# Recognition of a helical GAT domain surface by a minibinder

The surface covered by this 65-residue minibinder lay on a GAT domain-containing protein from Nepenthes gracilis. It comprised two helical stretches and their connecting loop, with methionine and leucine side chains exposed among threonines, amides and acidic groups.

Target sequence: MQASVGMPINALRRLDETTASEVESSSIESMRNVMDLLANMLQAIDPKNHMAVKDKVIVDLIDRCRANQTKLMQMLTTTVDEGLLALGLELNDALQCALDKHDAIRFVLSVGHAWML

Starting binder: SRKKRVKIVKEFLEALRKVLGSVESKEEKLEILKEALEEVKKIDDKSPAAKMIIQLLKYMIKSLS

Backbone model:
Amino acid sequence: MQASVGMPINALRRLDETTASEVESSSIESMRNVMDLLANMLQAIDPKNHMAVKDKVIVDLIDRCRANQTKLMQMLTTTVDEGLLALGLELNDALQCALDKHDAIRFVLSVGHAWML
Amino acid sequence: SRKKRVKIVKEFLEALRKVLGSVESKEEKLEILKEALEEVKKIDDKSPAAKMIIQLLKYMIKSLS
């Protein structure tokens, strides 16, 4: 396998990893903002307005959150930073919770619609 | 706890990276990932750490496929 050239290689690797972690932490913050907006909109859905969950803004935010979860998985599998890992695991829990809430709302609508048929 | 889950996931990823780094071909890496996924599922598919590890393994398999 690959052999190290000594101190300069290790120093360069540490610096690169630190810089990548700072960029990835900023990306996690941005992903959380999108997820928070989705969660707030899902919480505001009027139970009597069954079409609200199909709103174009909510659908767009869901698509963004799913894409962000894929990006988050990539970041989590490549990071060596325990702090970033902790932040990312917590964000993934929140993302999954929001996506599950949306799916649950859509499932209830599907059962209600089928019952009427 | 959350801190215990972070340590378990970190240690798993570190060990996995060493094993993946020891082989060069995509096909060998996929075989390792699929075997790891099945082993984790056999041992524990319910704890928060195991669920996260399973999600990460599924992602890596999809990414390499």

Binder helix 1 lay along target E82, L85, A86, L89, E90 and D93 and reached the loop at T79. Helix 3 covered target M73, Q74, T77 and N92. All structures and effects described here came from computation, and none was measured experimentally. Each mutant was built from the working design, the best sequence up to that point, and compared with it. Mutated positions always belong to the binder.

## K10Y/R17F/E24D/Q55V

K10Y/R17F/E24D/Q55V was predicted to be strongly deleterious, and no reliable binding orientation emerged. In helix 1, K10 had formed a salt bridge with target E82, and R17 had hydrogen-bonded to the backbone of target T77 and T79. In helix 3, Q55 had hydrogen-bonded to target N92. Tyrosine lacks the charge, while phenylalanine and valine lack polar side-chain groups, so any of these losses could have mattered.

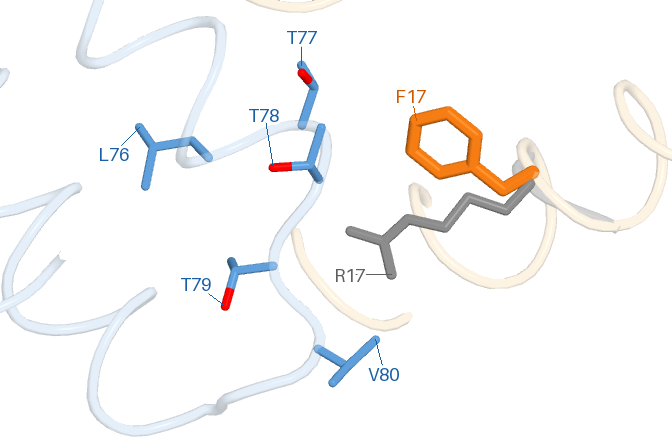
R17F superposed on the working design's pose near target T77 and T79, with the old side chain gray, the new one orange and target residues blue. The close-ups each come from a single predicted structure, whose polar contacts are dashed; a bond that most other predictions lack is treated as absent in the text.

## K7R/V9A/R17D/V23I

The predicted effect of K7R/V9A/R17D/V23I was strongly negative, with the binder's placement left uncertain. Alanine shortened a side chain that had rested on target L85 and L89. Aspartate, unlike arginine, cannot donate hydrogen bonds to backbone carbonyls. These were likelier causes than positions 7 and 23, which had no persistent target contacts.

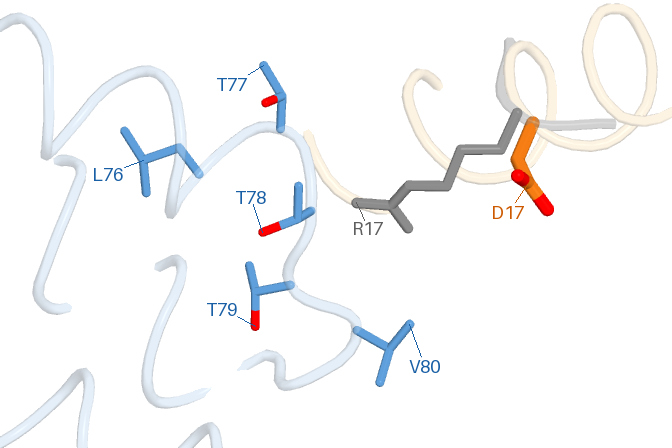
R17D overlaid on the working design's pose beside target residues L76 to V80.

## R17F/E24D/Q55L/Y59F

R17F/E24D/Q55L/Y59F came out far behind in the prediction and could not be placed with confidence. The hydrogen-bonding groups of R17 and Q55 were again removed, this time with K10 intact. Y59, which had lain against target M73, Q74 and T77, lost only its hydroxyl, but its share of the effect could not be separated.

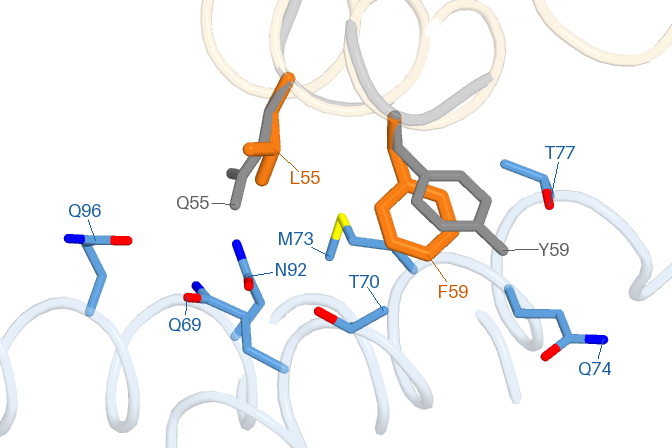
Y59F and Q55L overlaid on the working design's pose near target M73, T77 and N92.

## V6S/E24F/L56N/M60L

V6S/E24F/L56N/M60L was predicted to impair binding severely, and the binder adopted another orientation. V6 had covered target L85 and A86, while L56 and M60 had touched target T77. None of their replacements kept a steady contact, and the new loop residue F24 met target D100 and K101 instead. Polar serine and asparagine may have weakened the original hydrophobic face.

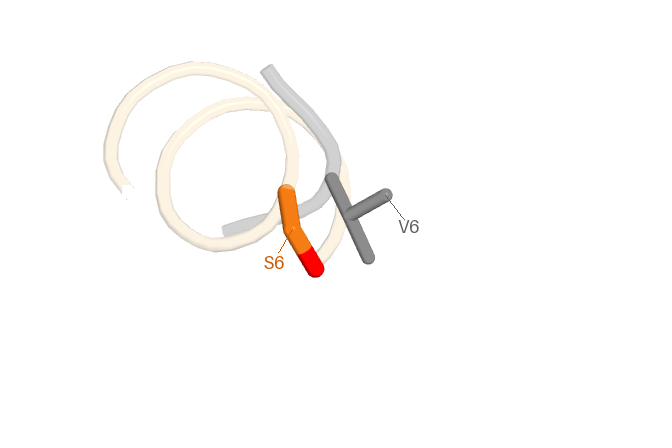
V6S, with the previous binder superposed on the new pose and no target residue close enough to draw.

## R17N/Y59L

For R17N/Y59L the prediction was strongly negative and gave no dependable binding mode. Asparagine can donate hydrogen bonds, but probably lacked arginine's reach to the target backbone at T77 and T79. Leucine also removed the flat ring that had covered target M73, Q74 and T77.

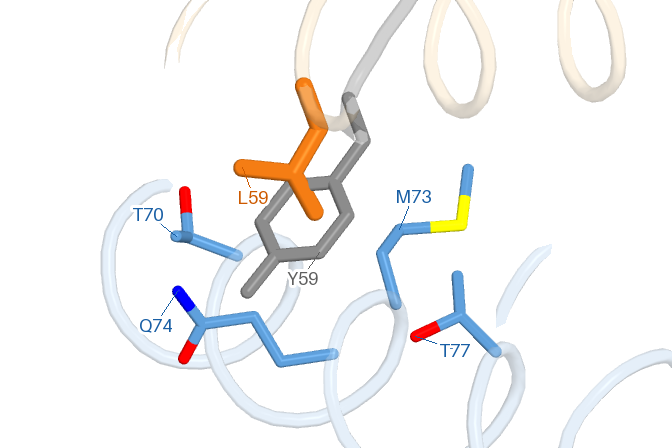
Y59L with target T70, M73, Q74 and T77.

## L16I/E31R/K34R/K42R

L16I/E31R/K34R/K42R was predicted to be beneficial and became the working design. Neither position 16 in helix 1 nor the three helix 2 positions touched the target steadily, before or after, and binder L56 lost its packing against target T77. The contacts therefore did not explain the gain. Greater positive charge facing an acidic target was one possibility.

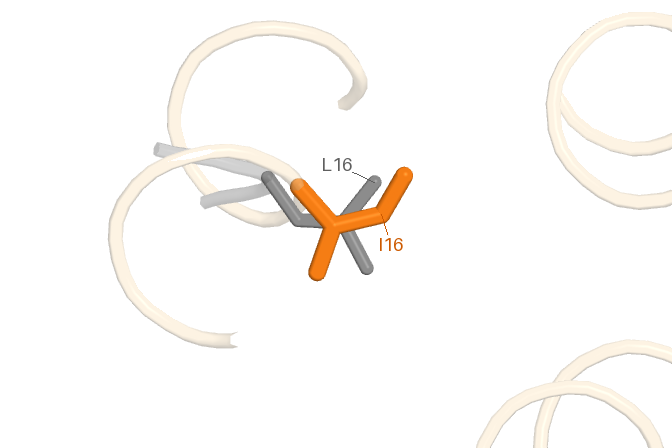
L16I, with no target residue near enough to be shown.

## R2K/R31E/Q55R/L56I

R2K/R31E/Q55R/L56I was predicted to impair binding greatly. K2 preserved the salt bridge to target E90, and I56 packed against target M73, which leucine had only grazed. R55, however, lay against target Q96, abandoning glutamine's contact with M73 and hydrogen bond to N92. That loss was a plausible cause, although restoring the acidic residue at position 31 may have contributed.

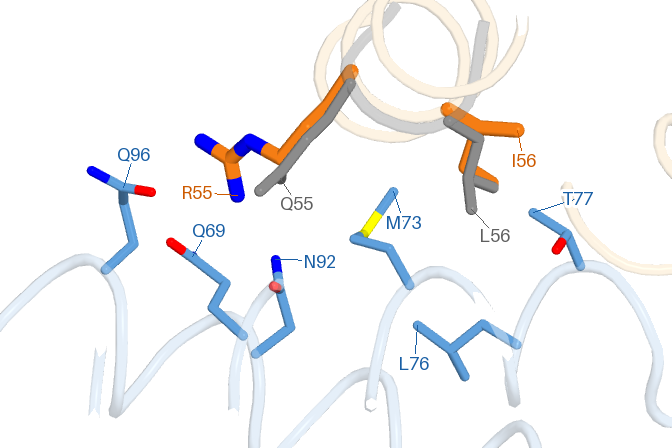
Q55R and L56I among target M73, L76, T77, N92 and Q96.

## L13S/R17E/M52Q/Y59S

The predicted effect of L13S/R17E/M52Q/Y59S was severely negative, and no well-defined complex resulted. L13 and Y59 had both contacted target T77, and M52 had spanned target M73, L89 and N92. Polar replacements stripped nonpolar surface from both interface helices, while glutamate removed the hydrogen-bond donor at position 17.

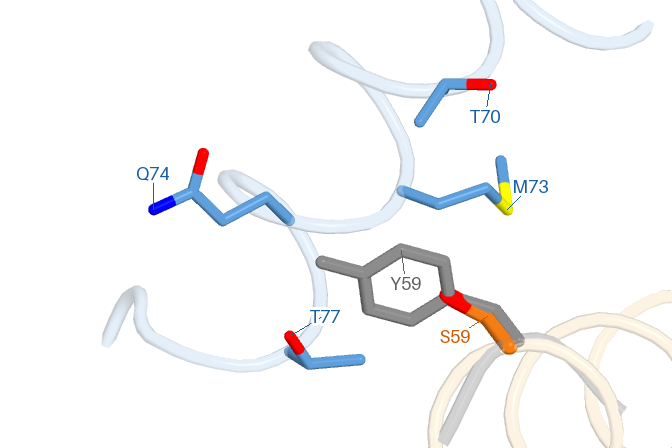
Y59S superposed on the working design's pose near target M73, Q74 and T77.

## K10L/Y59I

K10L/Y59I fell far behind in the prediction. L10 still packed against target E82 and L85 but could not form lysine's salt bridge. I59 kept tyrosine's neighbors, and binder L56 gained contact with target M73, L76 and T77, yet Q55 lost its hydrogen bond to target N92. The added packing apparently did not compensate for the missing polar interactions or the lost ring.

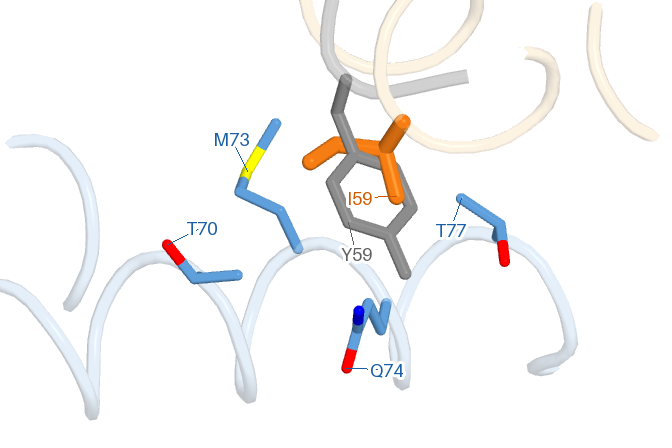
Y59I beside target T70, M73, Q74 and T77.

## K3R/R5Y/M52T/Y59F

K3R/R5Y/M52T/Y59F was predicted to be neutral and was not retained. In helix 1, Y5 replaced arginine's salt bridge to target D93 with a hydrogen bond and packing, while still covering L89. Binder R2 switched from target E90 to D93. F59 preserved tyrosine's contacts. The short T52 only brushed the target, although binder L56 now reached target M73. Gains and losses may have canceled.

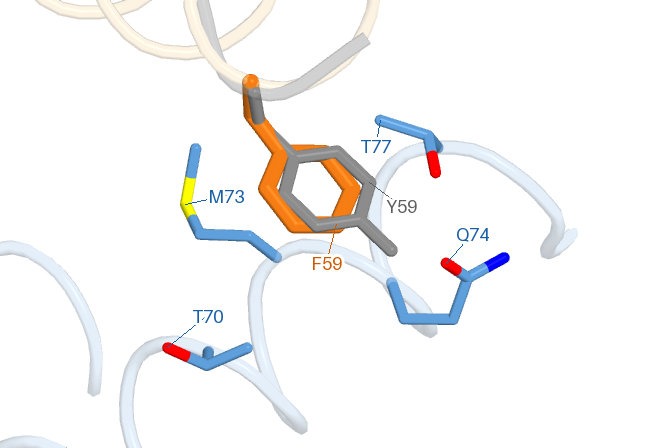
Y59F against target M73, Q74 and T77.

## V6F/R17Y

V6F/R17Y was predicted to be highly deleterious, leaving the orientation unresolved. Phenylalanine may have been too bulky for valine's place against target L85 and A86. Tyrosine's lone hydroxyl was probably a poor substitute for the guanidinium group that had engaged the target backbone.

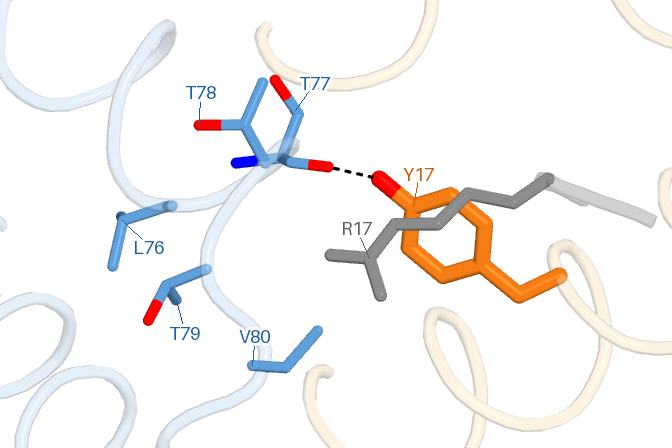
R17Y overlaid on the working design's pose at target T77, T78 and T79.

## R5L/M52F/Q55L/L56F

The prediction placed R5L/M52F/Q55L/L56F far behind. All the new side chains found packing partners on the target: L5 on L89, F52 on M73, L76 and L89, L55 on Q69 and M73, and F56 on M73 and T77. However, the salt bridge to D93 and hydrogen bond to N92 disappeared. Binder R17 also released target T79, and Y59 left T77, suggesting that the added bulk disturbed the fit.

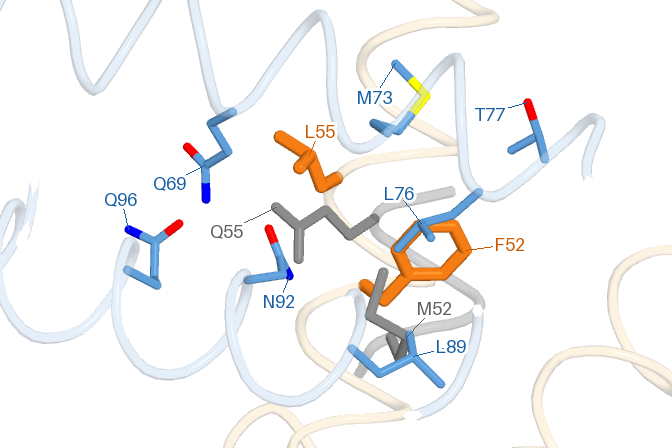
M52F and Q55L near target Q69, M73, L76, L89 and N92.

## R2E/R5N/K10Y/L13M

R2E/R5N/K10Y/L13M had a large negative predicted effect. The salt bridges from helix 1 to target E90, D93 and E82 were all lost. E2 and N5 made no lasting contact, whereas Y10 and M13 retained their predecessors' packing. Binder L56 gained contacts as M52 left target M73. Lost charge complementarity was the simplest interpretation.

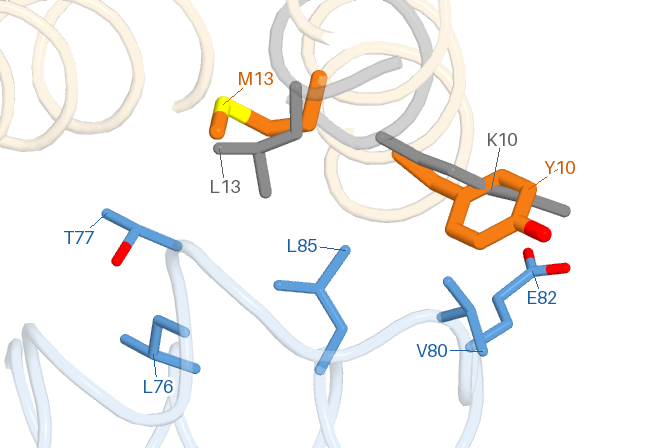
K10Y and L13M with target T77, V80, E82 and L85.

## R5Y/P48R

R5Y/P48R was predicted to improve binding, and both mutations entered the working design. Y5 packed against target L89 and D93 and hydrogen-bonded to the latter. In helix 3, where proline had made no steady contact, R48 supplied the salt bridge to D93 that R5 had given up. Binder V6 also gained target L89, and L56 gained M73. The pair appeared complementary, although neither mutation was tested alone.

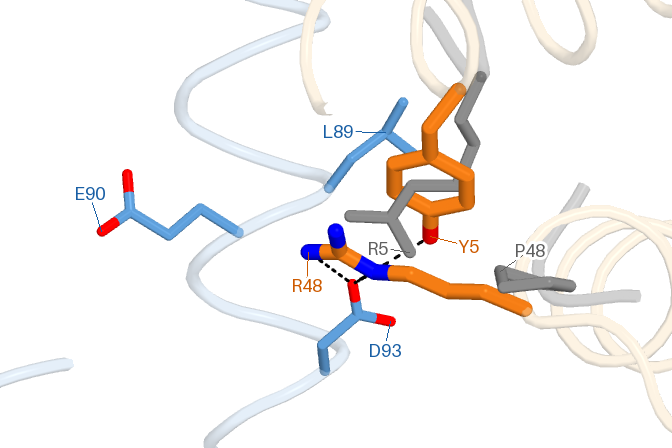
R5Y and P48R around target L89, E90 and D93.

## R2F/E14I/Y59F/K62S

R2F/E14I/Y59F/K62S came out level in the prediction and was set aside. F2 exchanged the salt bridge to target E90 for packing against A86 and E90, suggesting that this charge pair was replaceable. F59 kept tyrosine's contacts, and binder R17 additionally touched target T78. Positions 14 and 62 stayed clear of the interface.

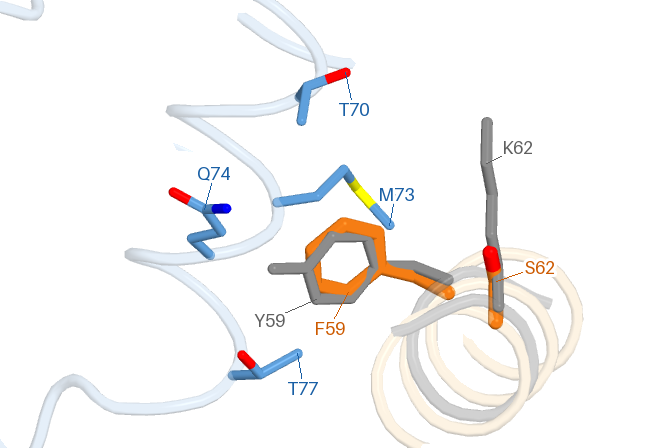
Y59F, from the mutant also carrying K62S, near target M73, Q74 and T77.

## I8T/I32V/I43E/Y59F

The predicted effect of I8T/I32V/I43E/Y59F was positive, and it became the working design. Position 8 in helix 1 and positions 32 and 43 in helix 2 had no steady target contacts with either residue. F59 covered target M73, Q74 and T77 as before, while binder Y5 lost its packing on target D93 but kept the hydrogen bond. These contacts left the improvement unexplained.

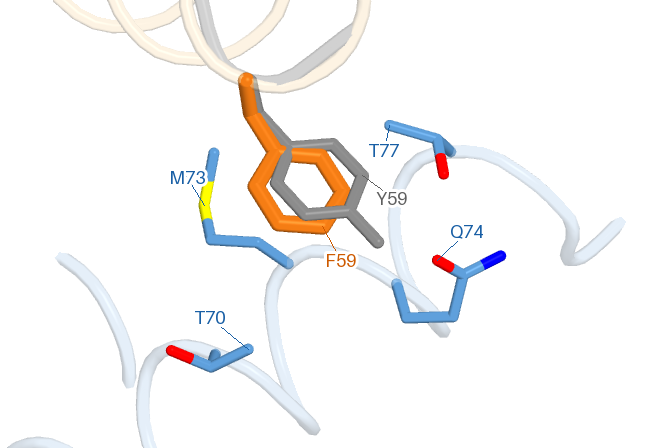
Y59F near target M73, Q74 and T77, with the previous binder superposed on the new pose.

## L13E/Q55Y

L13E/Q55Y was predicted to be strongly deleterious, with no trustworthy placement on the target. Glutamate put a charge where leucine had met target L85. Tyrosine replaced an amide that had rested on target M73 and hydrogen-bonded to N92 and Q96, an arrangement that a rigid ring probably could not reproduce.

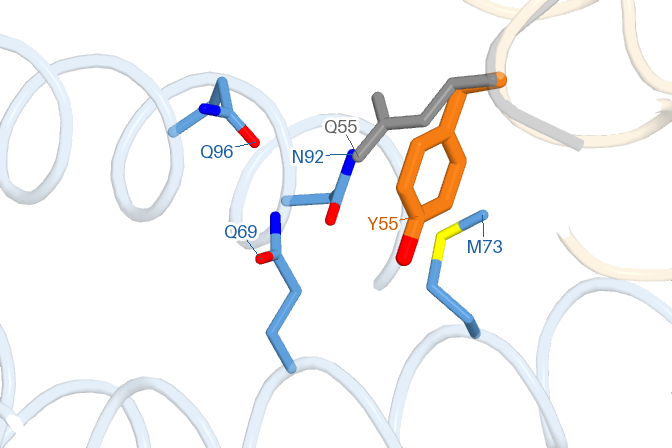
Q55Y overlaid on the working design's pose near target Q69, M73, N92 and Q96.

## K7R/M52V

K7R/M52V left predicted binding essentially unchanged and was not adopted. Position 7 remained off the interface. V52 kept methionine's contact with target L89 but not those with M73 and N92, and binder Q55 also slipped off M73. As with threonine earlier, a smaller side chain at position 52 seemed tolerable.

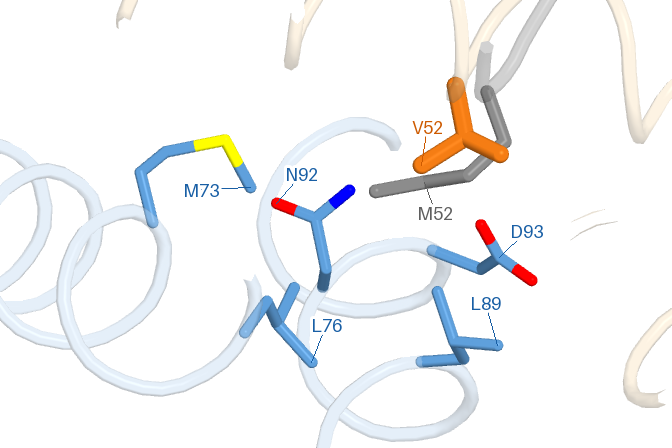
M52V among target M73, L76, L89, N92 and D93.

## The resulting design and the preferences of the surface

The best design carried R5Y/I8T/L16I/E31R/I32V/K34R/K42R/I43E/P48R/Y59F. It came out far ahead of the starting binder in the prediction, with a confidently modeled interface.

Final binder: SRKKYVKTVKEFLEAIRKVLGSVESKEEKLRVLREALEEVKREDDKSRAAKMIIQLLKFMIKSLS

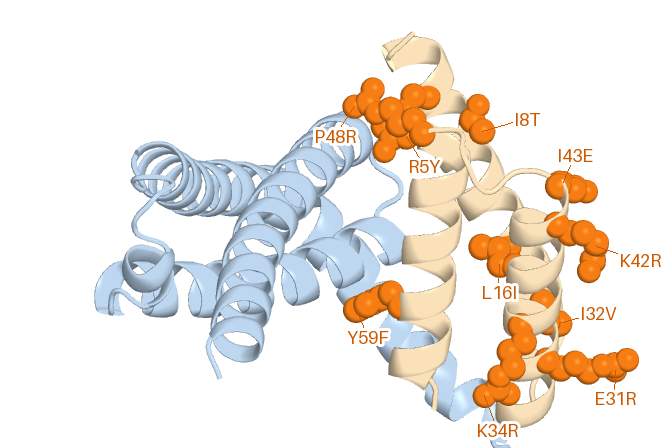
The final complex, with the target pale blue, the binder pale orange and side chains that differ from the start as orange spheres.

The predictions favored a hydrophobic center bordered by specific polar contacts, although mutations always came in groups and individual roles remained inferences. Aliphatic binder residues V6, V9 and L13 covered target L85, A86 and L89, while M52, L56 and M60 covered the region around M73, L76 and T77. Position 59 appeared to need an aromatic ring but no hydroxyl. Position 52 accepted smaller side chains, and position 2 accepted a ring in place of its charge.

At the border, the predictions favored R17 as a long donor to the backbone of target T77 and T79, K10 as a cation for E82, and Q55 as an amide for N92 and Q96. Every mutant replacing any of these fell far behind. Target D93 was well served by binder Y5 and R48 together. The changes to avoid, by these predictions, were trading the polar contacts of positions 10, 17 and 55 for hydrophobic bulk, removing the cations that faced the target's acidic residues wholesale, and placing polar side chains at positions 6, 13 or 56.